Mutating a nanobody against the phosphohistidine phosphatase SixA

The starting design is a 120-residue nanobody that sits with its CDR2 against SixA, a bacterial phosphohistidine phosphatase, while CDR1, CDR3 and the framework add contacts around it.

Target sequence: MRGIPTVQLYLMRHGIAVEREDWDGPDAARPLTLEGRKKTKAIAKALKRHRGLSVDEIWASPLARARETAEIVGEVLDVPVRSCAPLGEGAGLDDLAPEIQAAASLERILMVGHEPDLGFLLAGLIGEREARPFKKGGVAFLSGTFAKGKMHLEWQLAPKEILGE

Starting design: DVQLVESGGGLVQAGGSLGLSCAASGTLFGFNYMGWYRQAPGKQREMVATSSSLGYIYYADSAKGRFTISRDNAKNTVYLQMNSLKPEDTAVYYCNYHPKGSSFDDGVYWGQGTQVTVSS

Backbone model:
Amino acid sequence: MRGIPTVQLYLMRHGIAVEREDWDGPDAARPLTLEGRKKTKAIAKALKRHRGLSVDEIWASPLARARETAEIVGEVLDVPVRSCAPLGEGAGLDDLAPEIQAAASLERILMVGHEPDLGFLLAGLIGEREARPFKKGGVAFLSGTFAKGKMHLEWQLAPKEILGE
Amino acid sequence: DVQLVESGGGLVQAGGSLGLSCAASGTLFGFNYMGWYRQAPGKQREMVATSSSLGYIYYADSAKGRFTISRDNAKNTVYLQMNSLKPEDTAVYYCNYHPKGSSFDDGVYWGQGTQVTVSS
């Protein structure tokens, strides 16, 4: 507990990507669809307007679909995006804690990643065993100390809830 | 280098139950996800439920409340108990083994699949 930073944390699953079956390239390069890009932008704008989404930095899995999601959100929020390799590699709490520690000056971070990794991360942070799944483009907001069972889930919303649909 | 052996599929009437199991062998990894995906005719493969070797559990919406995943780390075996089955659960069910640190496509292992057919 001591020495572990307090943070306001948003977790976001990447937007709608080209289906794996329709993609001939490496999975890491599989991009958002046009509709996925538009929906991601709408989600970011709605969160900024109606939920007060505000972050110091966006951390993204290096996989194209997550990076593109983060870049769209970063443009809407006018904040920088950095690559965070663990988010693309099945990162758990122990893999991300050093990254949070190294960035202790940041108070508000948005992480863009993948399922089931984000669901498992969320469960661990709030002290639960069963994941709360994310829809593509879905977002959870947490606050507290970045440690097992030490964060509080403020809200988790699917795109339909974010967009009022 | 990981081999997955699934069992437990078959034909069942709507409202019935089936249990699936999948045992992993070969060059195994300490931290991993093991779970179940399914593919219905004309549809893309979708996650049903998965578990981490640390005991976290994940269910897709279609499975929640009806299906229960469990695993035995000592046997490297994952189970899926499926209750209240519906015709839309008809699919080939695939066991999945995902070592941590692998990209989803590069280090993921799949079983051969077991057919589940739910008749009305």

Numbering is sequential along each chain and follows no antibody scheme. Binder Y33, T50, S52, Y56 and Y58 gather around a hydrophobic patch formed by target P116 and F120, and binder I57 pairs its backbone with target R129 and A131. Much of the surrounding target surface is acidic.

The structures here are predicted, and every change in binding comes from a computational assessment of them rather than a measurement. All mutations are in the binder, and each variant is built on the best design so far, called the working design.

1. Y33->W/F104->S/D105->T. Y33 lies against target P116 and F120 and hydrogen-bonds to target D117. F104 grazes target D27, and D105 forms a salt bridge with target R20. The predicted interface is far worse than that of the working design. No reliable pose emerges, so the cause is uncertain, though tryptophan cannot reproduce the tyrosine's hydroxyl contact.

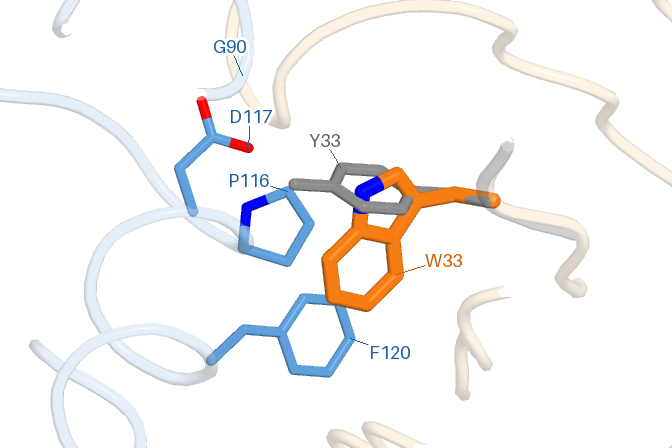
Y33->W overlaid on the earlier pose, with the old side chain gray, the new one orange, and target P116, D117 and F120 blue. Dashes in these pictures mark polar contacts in a single prediction; only those that persist from model to model count as bonds in the text.

2. Y33->R/Y58->R/D105->E. Both tyrosines cover target P116 and F120, Y58 also hydrogen-bonds to target E115, and D105 pairs with target R20. The modelled grip loosens sharply. The variant cannot be placed with confidence, but two charged side chains are plausibly poor substitutes for rings on a hydrophobic patch.

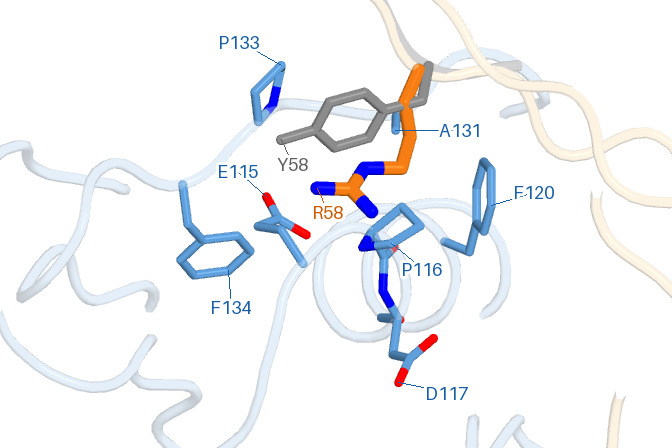
Y58->R overlaid on the earlier pose, near target E115, P116, F120 and P133.

3. Y33->E/Y59->T. Y33 supplies the hydrogen bond to target D117, and Y59 rests on target E130. With these mutations, predicted binding weakens greatly. There is no dependable structure to inspect, although a glutamate beside target D117 would be expected to turn attraction into repulsion.

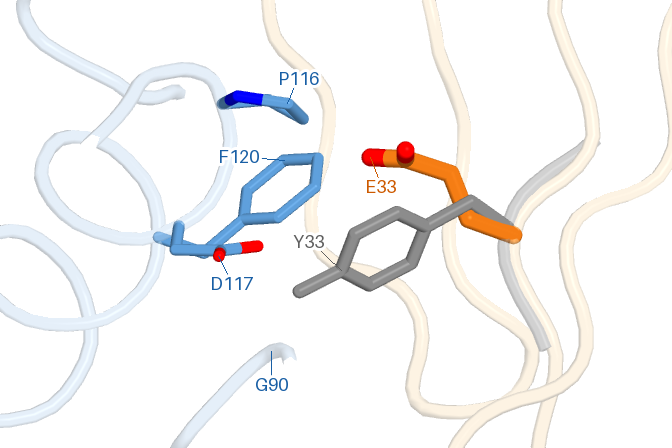
Y33->E overlaid on the earlier pose, near target P116, D117 and F120.

4. Y33->E/G55->P/Y58->F. The tyrosines hydrogen-bond to target D117 and E115 respectively, and the G55 backbone bonds to target R129. The computed interface falls far below the working design's, and the pose is uncertain. Each mutation could cost a hydrogen bond, so the mild-looking Y58->F cannot be judged separately.

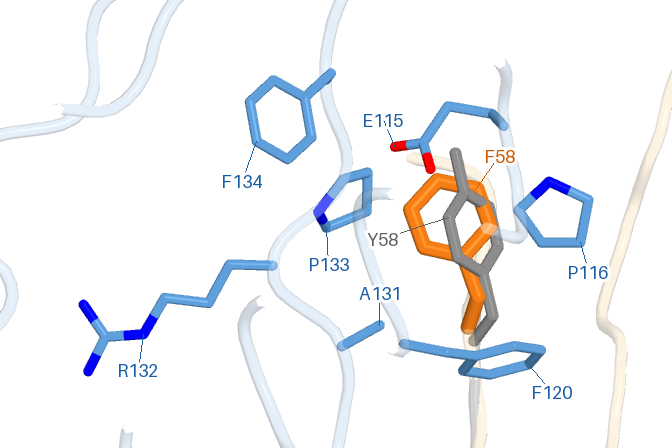
Y58->F overlaid on the earlier pose, near target E115, P116, F120 and P133.

5. K100->R/D105->R. K100 forms a salt bridge with target D95. D105 pairs with target R20 but also sits near the like charge of target D27. The predicted grip tightens, and this becomes the working design. R100 now bridges to target D117, R105 has no stable contact, and binder I57 gains packing on target E130. The new bridge, relief of the acid-acid repulsion, or both may account for the gain.

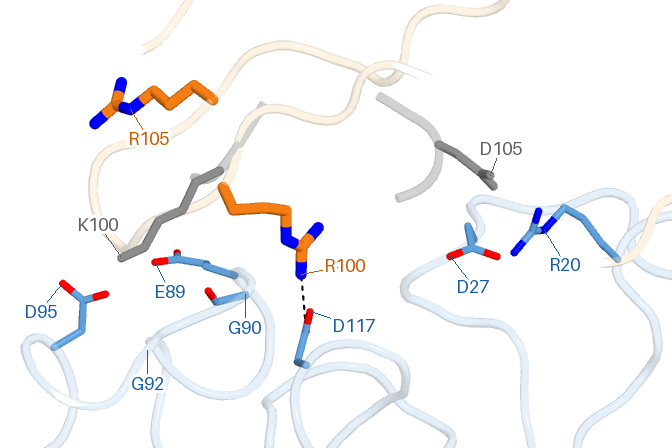
K100->R/D105->R, with target R20, D27, D95 and D117.

6. F31->L/S51->D/S102->D. All three make only glancing contacts: F31 with target G90, S51 with target F120, and S102 with target E89 and D95. With this set, binding is predicted to weaken greatly. No trustworthy pose results. One aspartate would sit near a hydrophobic ring and the other near two acids, both probably unfavorable settings.

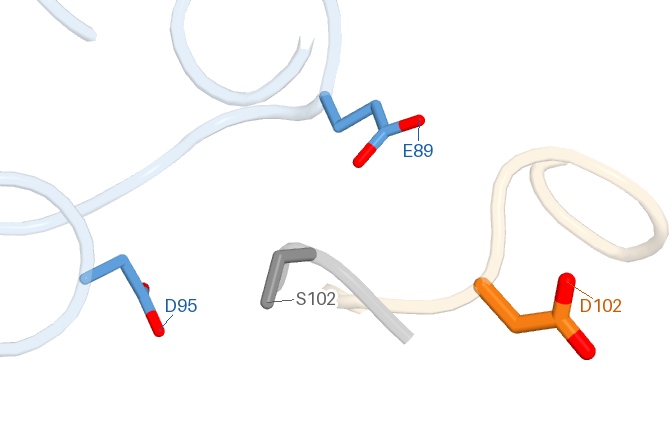
S102->D overlaid on the earlier pose, near target E89 and D95.

7. Y58->M/H98->F/G101->P. Y58 lies across target E115, P116, F120, A131 and P133, H98 has no regular partner, and G101 makes a backbone hydrogen bond with target E89. The predicted interface is better than the working design's, so all three are carried forward. M58 trades target E115 for G119 while keeping the other contacts, F98 reaches target P116, and P101 only brushes target E89. Binder Y56, R100 and F104 gain contacts with target E128, E89 and L63 respectively, while binder Q44 and M47 lose target E21 and P116. A better hydrophobic fit around the central patch may outweigh these losses.

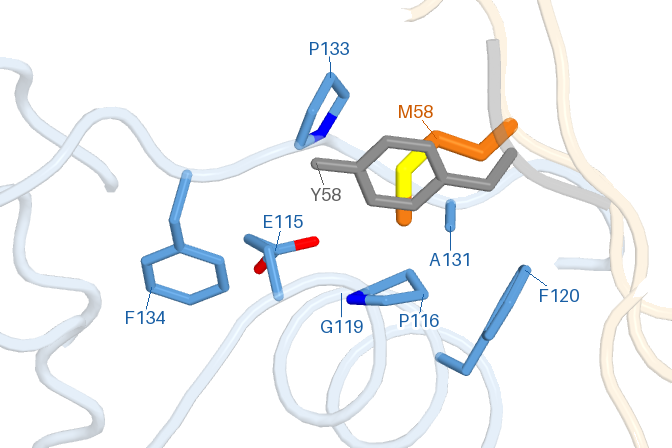
Y58->M among target E115, P116, G119, F120, A131 and P133.

8. S52->T/S53->D/R105->G. S52 touches target F120, S53 has no lasting contact, and R105 skims target D27. The modelled grip loosens. T52 still meets target F120, D53 and G105 engage nothing steadily, and binder S102 gains contact with target E89. The contacts don't explain the drop, though a more negative binder may suit this acidic surface less well.

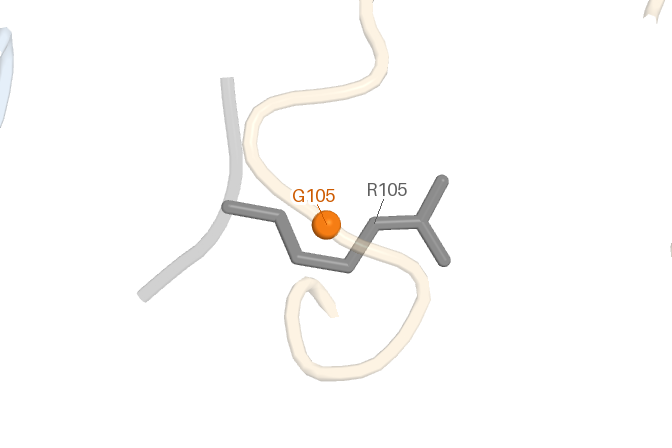
R105->G with the old binder overlaid on the new pose and no target residue close enough to draw.

9. S53->D/P99->V/F104->D. Of these, only F104 has steady contacts, with target P62 and L63. With these mutations, computed binding weakens. None of the new residues holds onto the target, binder F98 leaves target P116, and binder R100 loses its bonds to target E89 and D117. Removing the ring and a stiffening proline may disturb CDR3 well beyond the mutated positions.

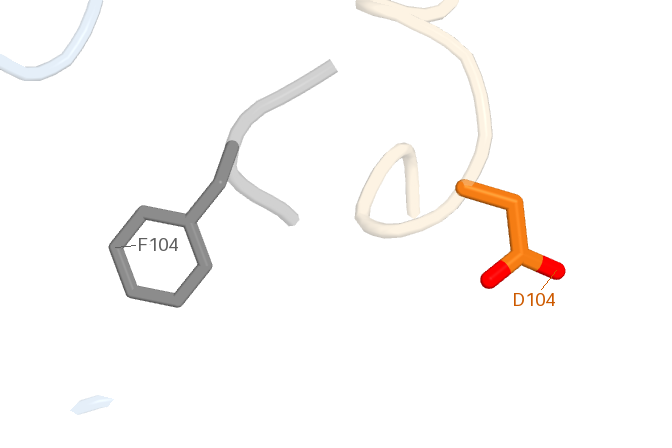
F104->D with the old binder overlaid on the new pose and no target residue within drawing range.

10. Y56->R/R105->F. Y56 spreads over target F120, A123, G124, E128 and R129, whereas R105 hardly reaches target D27. The interface is predicted to be far worse than the working design's. The placement is unreliable, but arginine would probably give up the ring's broad packing and bring a positive charge near target R129.

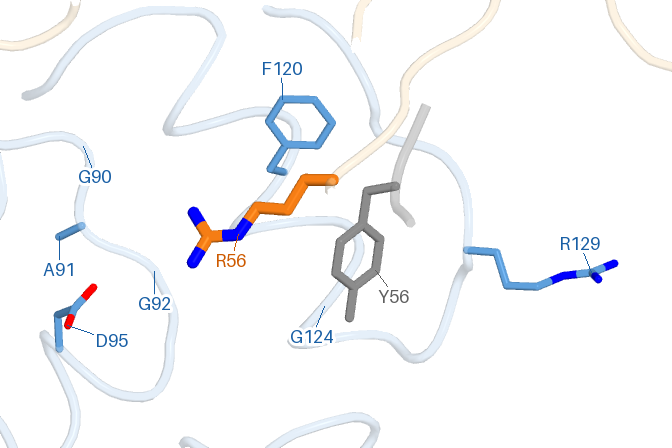
Y56->R, with target D95, F120, G124 and R129.

11. S51->V/G55->P/P101->L. The G55 backbone hydrogen-bonds to target R129, while S51 and P101 lightly touch target F120 and E89 respectively. The predicted grip loosens greatly. L101 gains a backbone bond to target E89 and contact with target D95, but P55 loses the bond to target R129. Binder Y33 also loses its hydrogen bond, and binder I57 its packing. Proline may distort the CDR2 turn at a cost that new CDR3 contacts cannot repay.

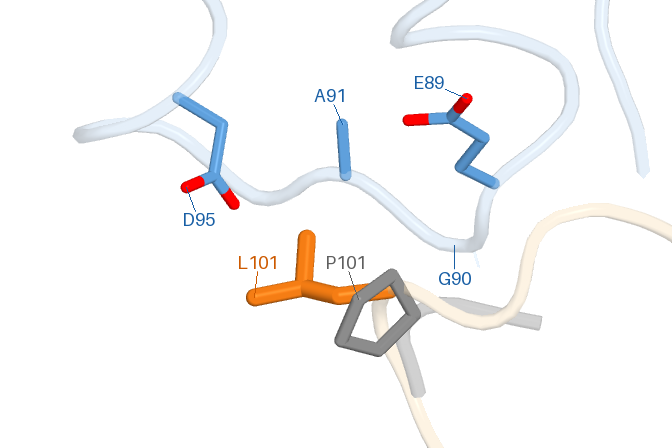
P101->L beside target E89, G90, A91 and D95.

12. Y33->V/G55->E/R105->K. Y33 contacts target P116, D117 and F120, G55 bonds to target R129, and R105 grazes target D27. With this combination, modelled binding weakens sharply. V33 keeps only target F120, E55 forms a salt bridge with target R129 in place of the backbone bond, and K105 has no steady partner. Binder Y56, I57 and R100 each lose a contact too. Valine seems too short to do the tyrosine's job, and the new salt bridge does not rescue the variant.

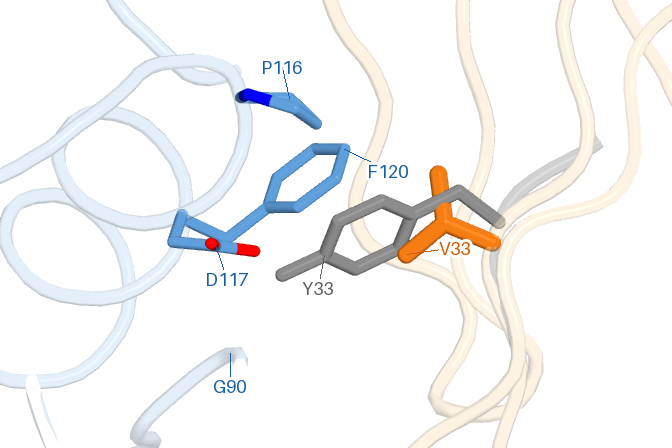
Y33->V facing target G90, P116, D117 and F120.

13. S52->R/Y56->W. Both residues touch target F120, and Y56 extends along the target helix to A123 and G124. The computed interface is far poorer than the working design's, with no convincing pose. Enlarging two neighbors against the same target ring may overcrowd the site.

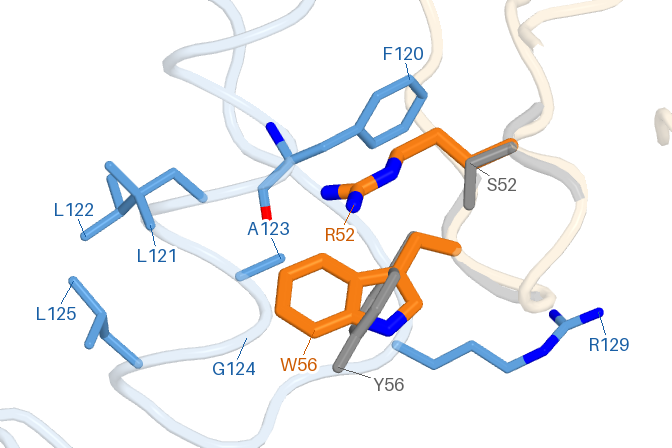
S52->R/Y56->W overlaid on the earlier pose, near target F120, A123, G124 and R129.

14. Y33->M/I57->E/D106->R. Y33 bonds to target D117, I57 pairs backbones with target R129 and A131 while resting on target E130, and D106 forms a salt bridge with target R20. The grip is predicted to loosen greatly. The new contacts cannot be read reliably, but methionine lacks the hydroxyl, and E57 and R106 could face like charges at target E130 and R20.

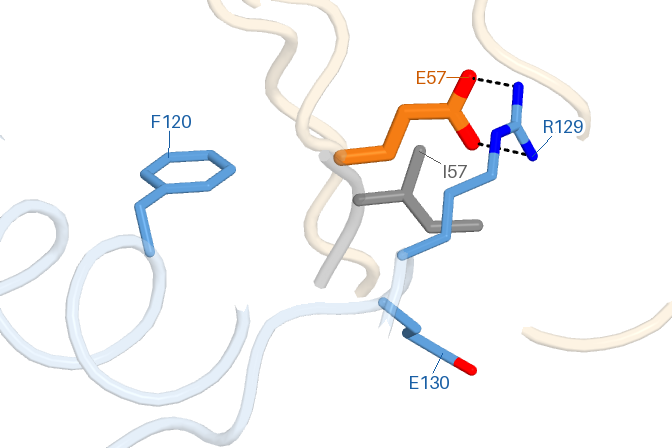
I57->E, with target F120, R129 and E130.

15. I57->V/R100->N. I57 leans on target R129 and E130. R100 bridges to target D117, touches target G90 and bonds to the backbone of target E89. With this pair, predicted binding weakens greatly. V57 keeps the backbone pairing but loses packing on target R129, and N100 manages only a hydrogen bond to the backbone of target G90. Losing the long, positive side chain is a likely cause, though the smaller valine may contribute.

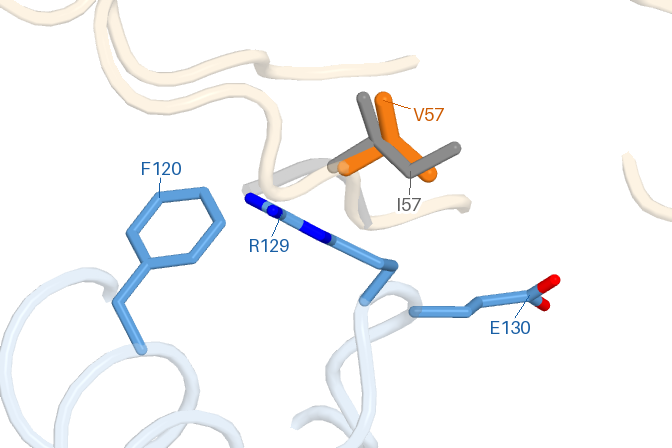
I57->V beside target F120, R129 and E130.

16. S52->T/G107->L/V108->D. S52 sits against target F120, and the other two have no consistent contact. The predicted interface improves on the working design's, and all three mutations are kept. T52 stays on target F120, while L107 and D108 remain without steady partners. Binder S103 gains a hydrogen bond to target E89, although binder I57, F98 and R100 each lose a contact. The contacts give no clear explanation, and a shift in CDR3 shape is one possibility. S52->T also appears in variant 8, so it cannot simply take the credit.

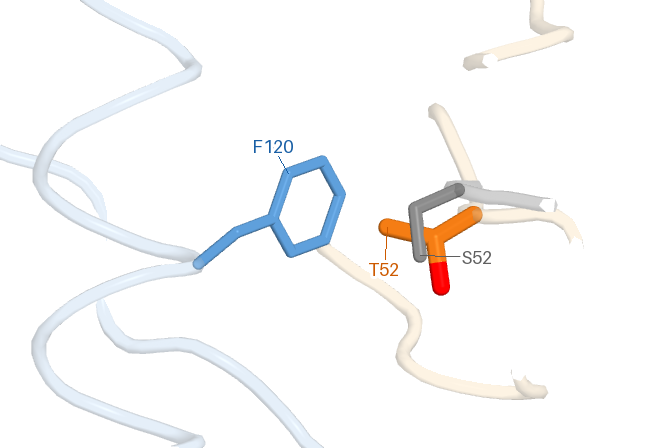
S52->T next to target F120.

17. F31->P/S103->V/F104->D. F31 has no stable contact, S103 hydrogen-bonds to target E89, and F104 nestles against target A28 and L63. The modelled grip loosens. P31 and V103 make no lasting contact, and D104 just brushes target D27. The lost hydrogen bond and the exchange of hydrophobic packing for an acid near another acid could both matter.

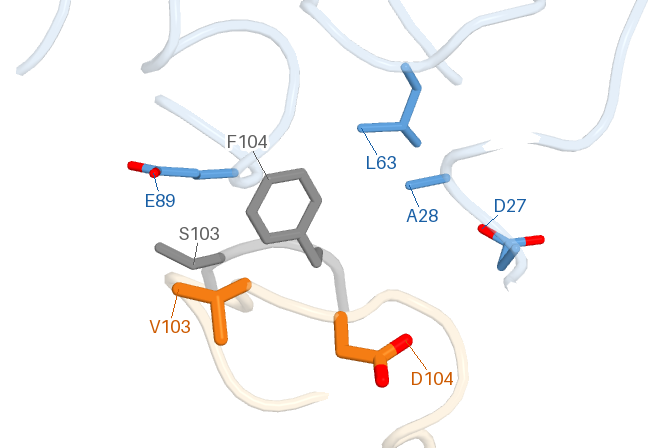
S103->V/F104->D, with target D27, A28, L63 and E89.

18. S51->L/T52->N/I57->L. S51 skims target F120, T52 rests on it, and I57 contacts target E130 alongside its backbone pairing. With these mutations, computed binding weakens. L51 and N52 contact the target much as before, and L57 keeps the pairing but loses target E130. Binder T50 leaves target P116, binder N32 gains a bond to target G90, and binder R100 switches from target D117 to D95. Altered shapes in CDR2 may nudge the whole binder into a poorer fit.

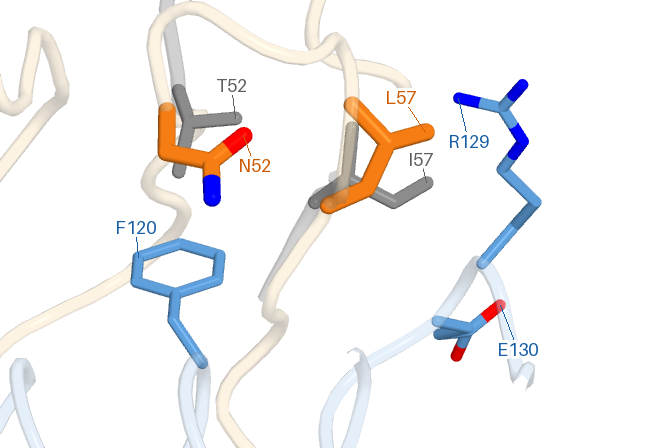
T52->N/I57->L, with target F120, R129 and E130.

The best design overall is variant 16, which carries S52->T/Y58->M/H98->F/K100->R/G101->P/D105->R/G107->L/V108->D. It is predicted to bind far better than the starting design, and its interface is modelled with confidence.

Final design: DVQLVESGGGLVQAGGSLGLSCAASGTLFGFNYMGWYRQAPGKQREMVATSTSLGYIMYADSAKGRFTISRDNAKNTVYLQMNSLKPEDTAVYYCNYFPRPSSFRDLDYWGQGTQVTVSS

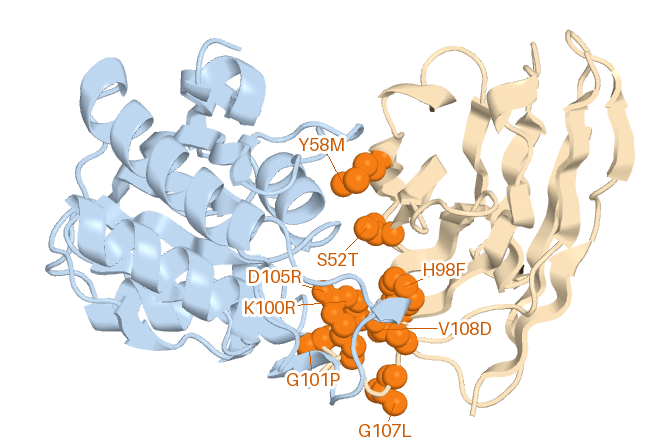
The whole final complex, with the target pale blue, the binder pale orange and the mutated side chains as orange spheres.

So what does SixA want from a binder? Every variant combines mutations, so preferences at single positions are inferences. The predictions favor uncharged, closely fitting side chains over target P116 and F120. That means tyrosine at binder 33, where the hydroxyl also reaches target D117, tyrosine at 56, small residues such as threonine at 50 and 52, and a hydrophobic one such as methionine at 58. They also favor keeping binder G55 and I57, which appear to support the backbone pairing with target R129 and A131.

Around that core, the predictions favor arginine at binder 100 to meet target D117, a small hydrogen-bond donor at 103 for target E89, and phenylalanine at 104 against target A28 and L63. Binder D61 and K64, never varied here, add salt bridges to target K135 and E130.

The changes to avoid, on these predictions, are replacing binder Y33, putting charge or extra bulk against target F120, and placing proline at binder 55. Aspartate at binder 51, 53, 102 or 104 also appears only in variants with weaker predicted binding. The best design does carry one at 108, where it has no steady target contact, so the location of a charge seems to matter more than its mere presence.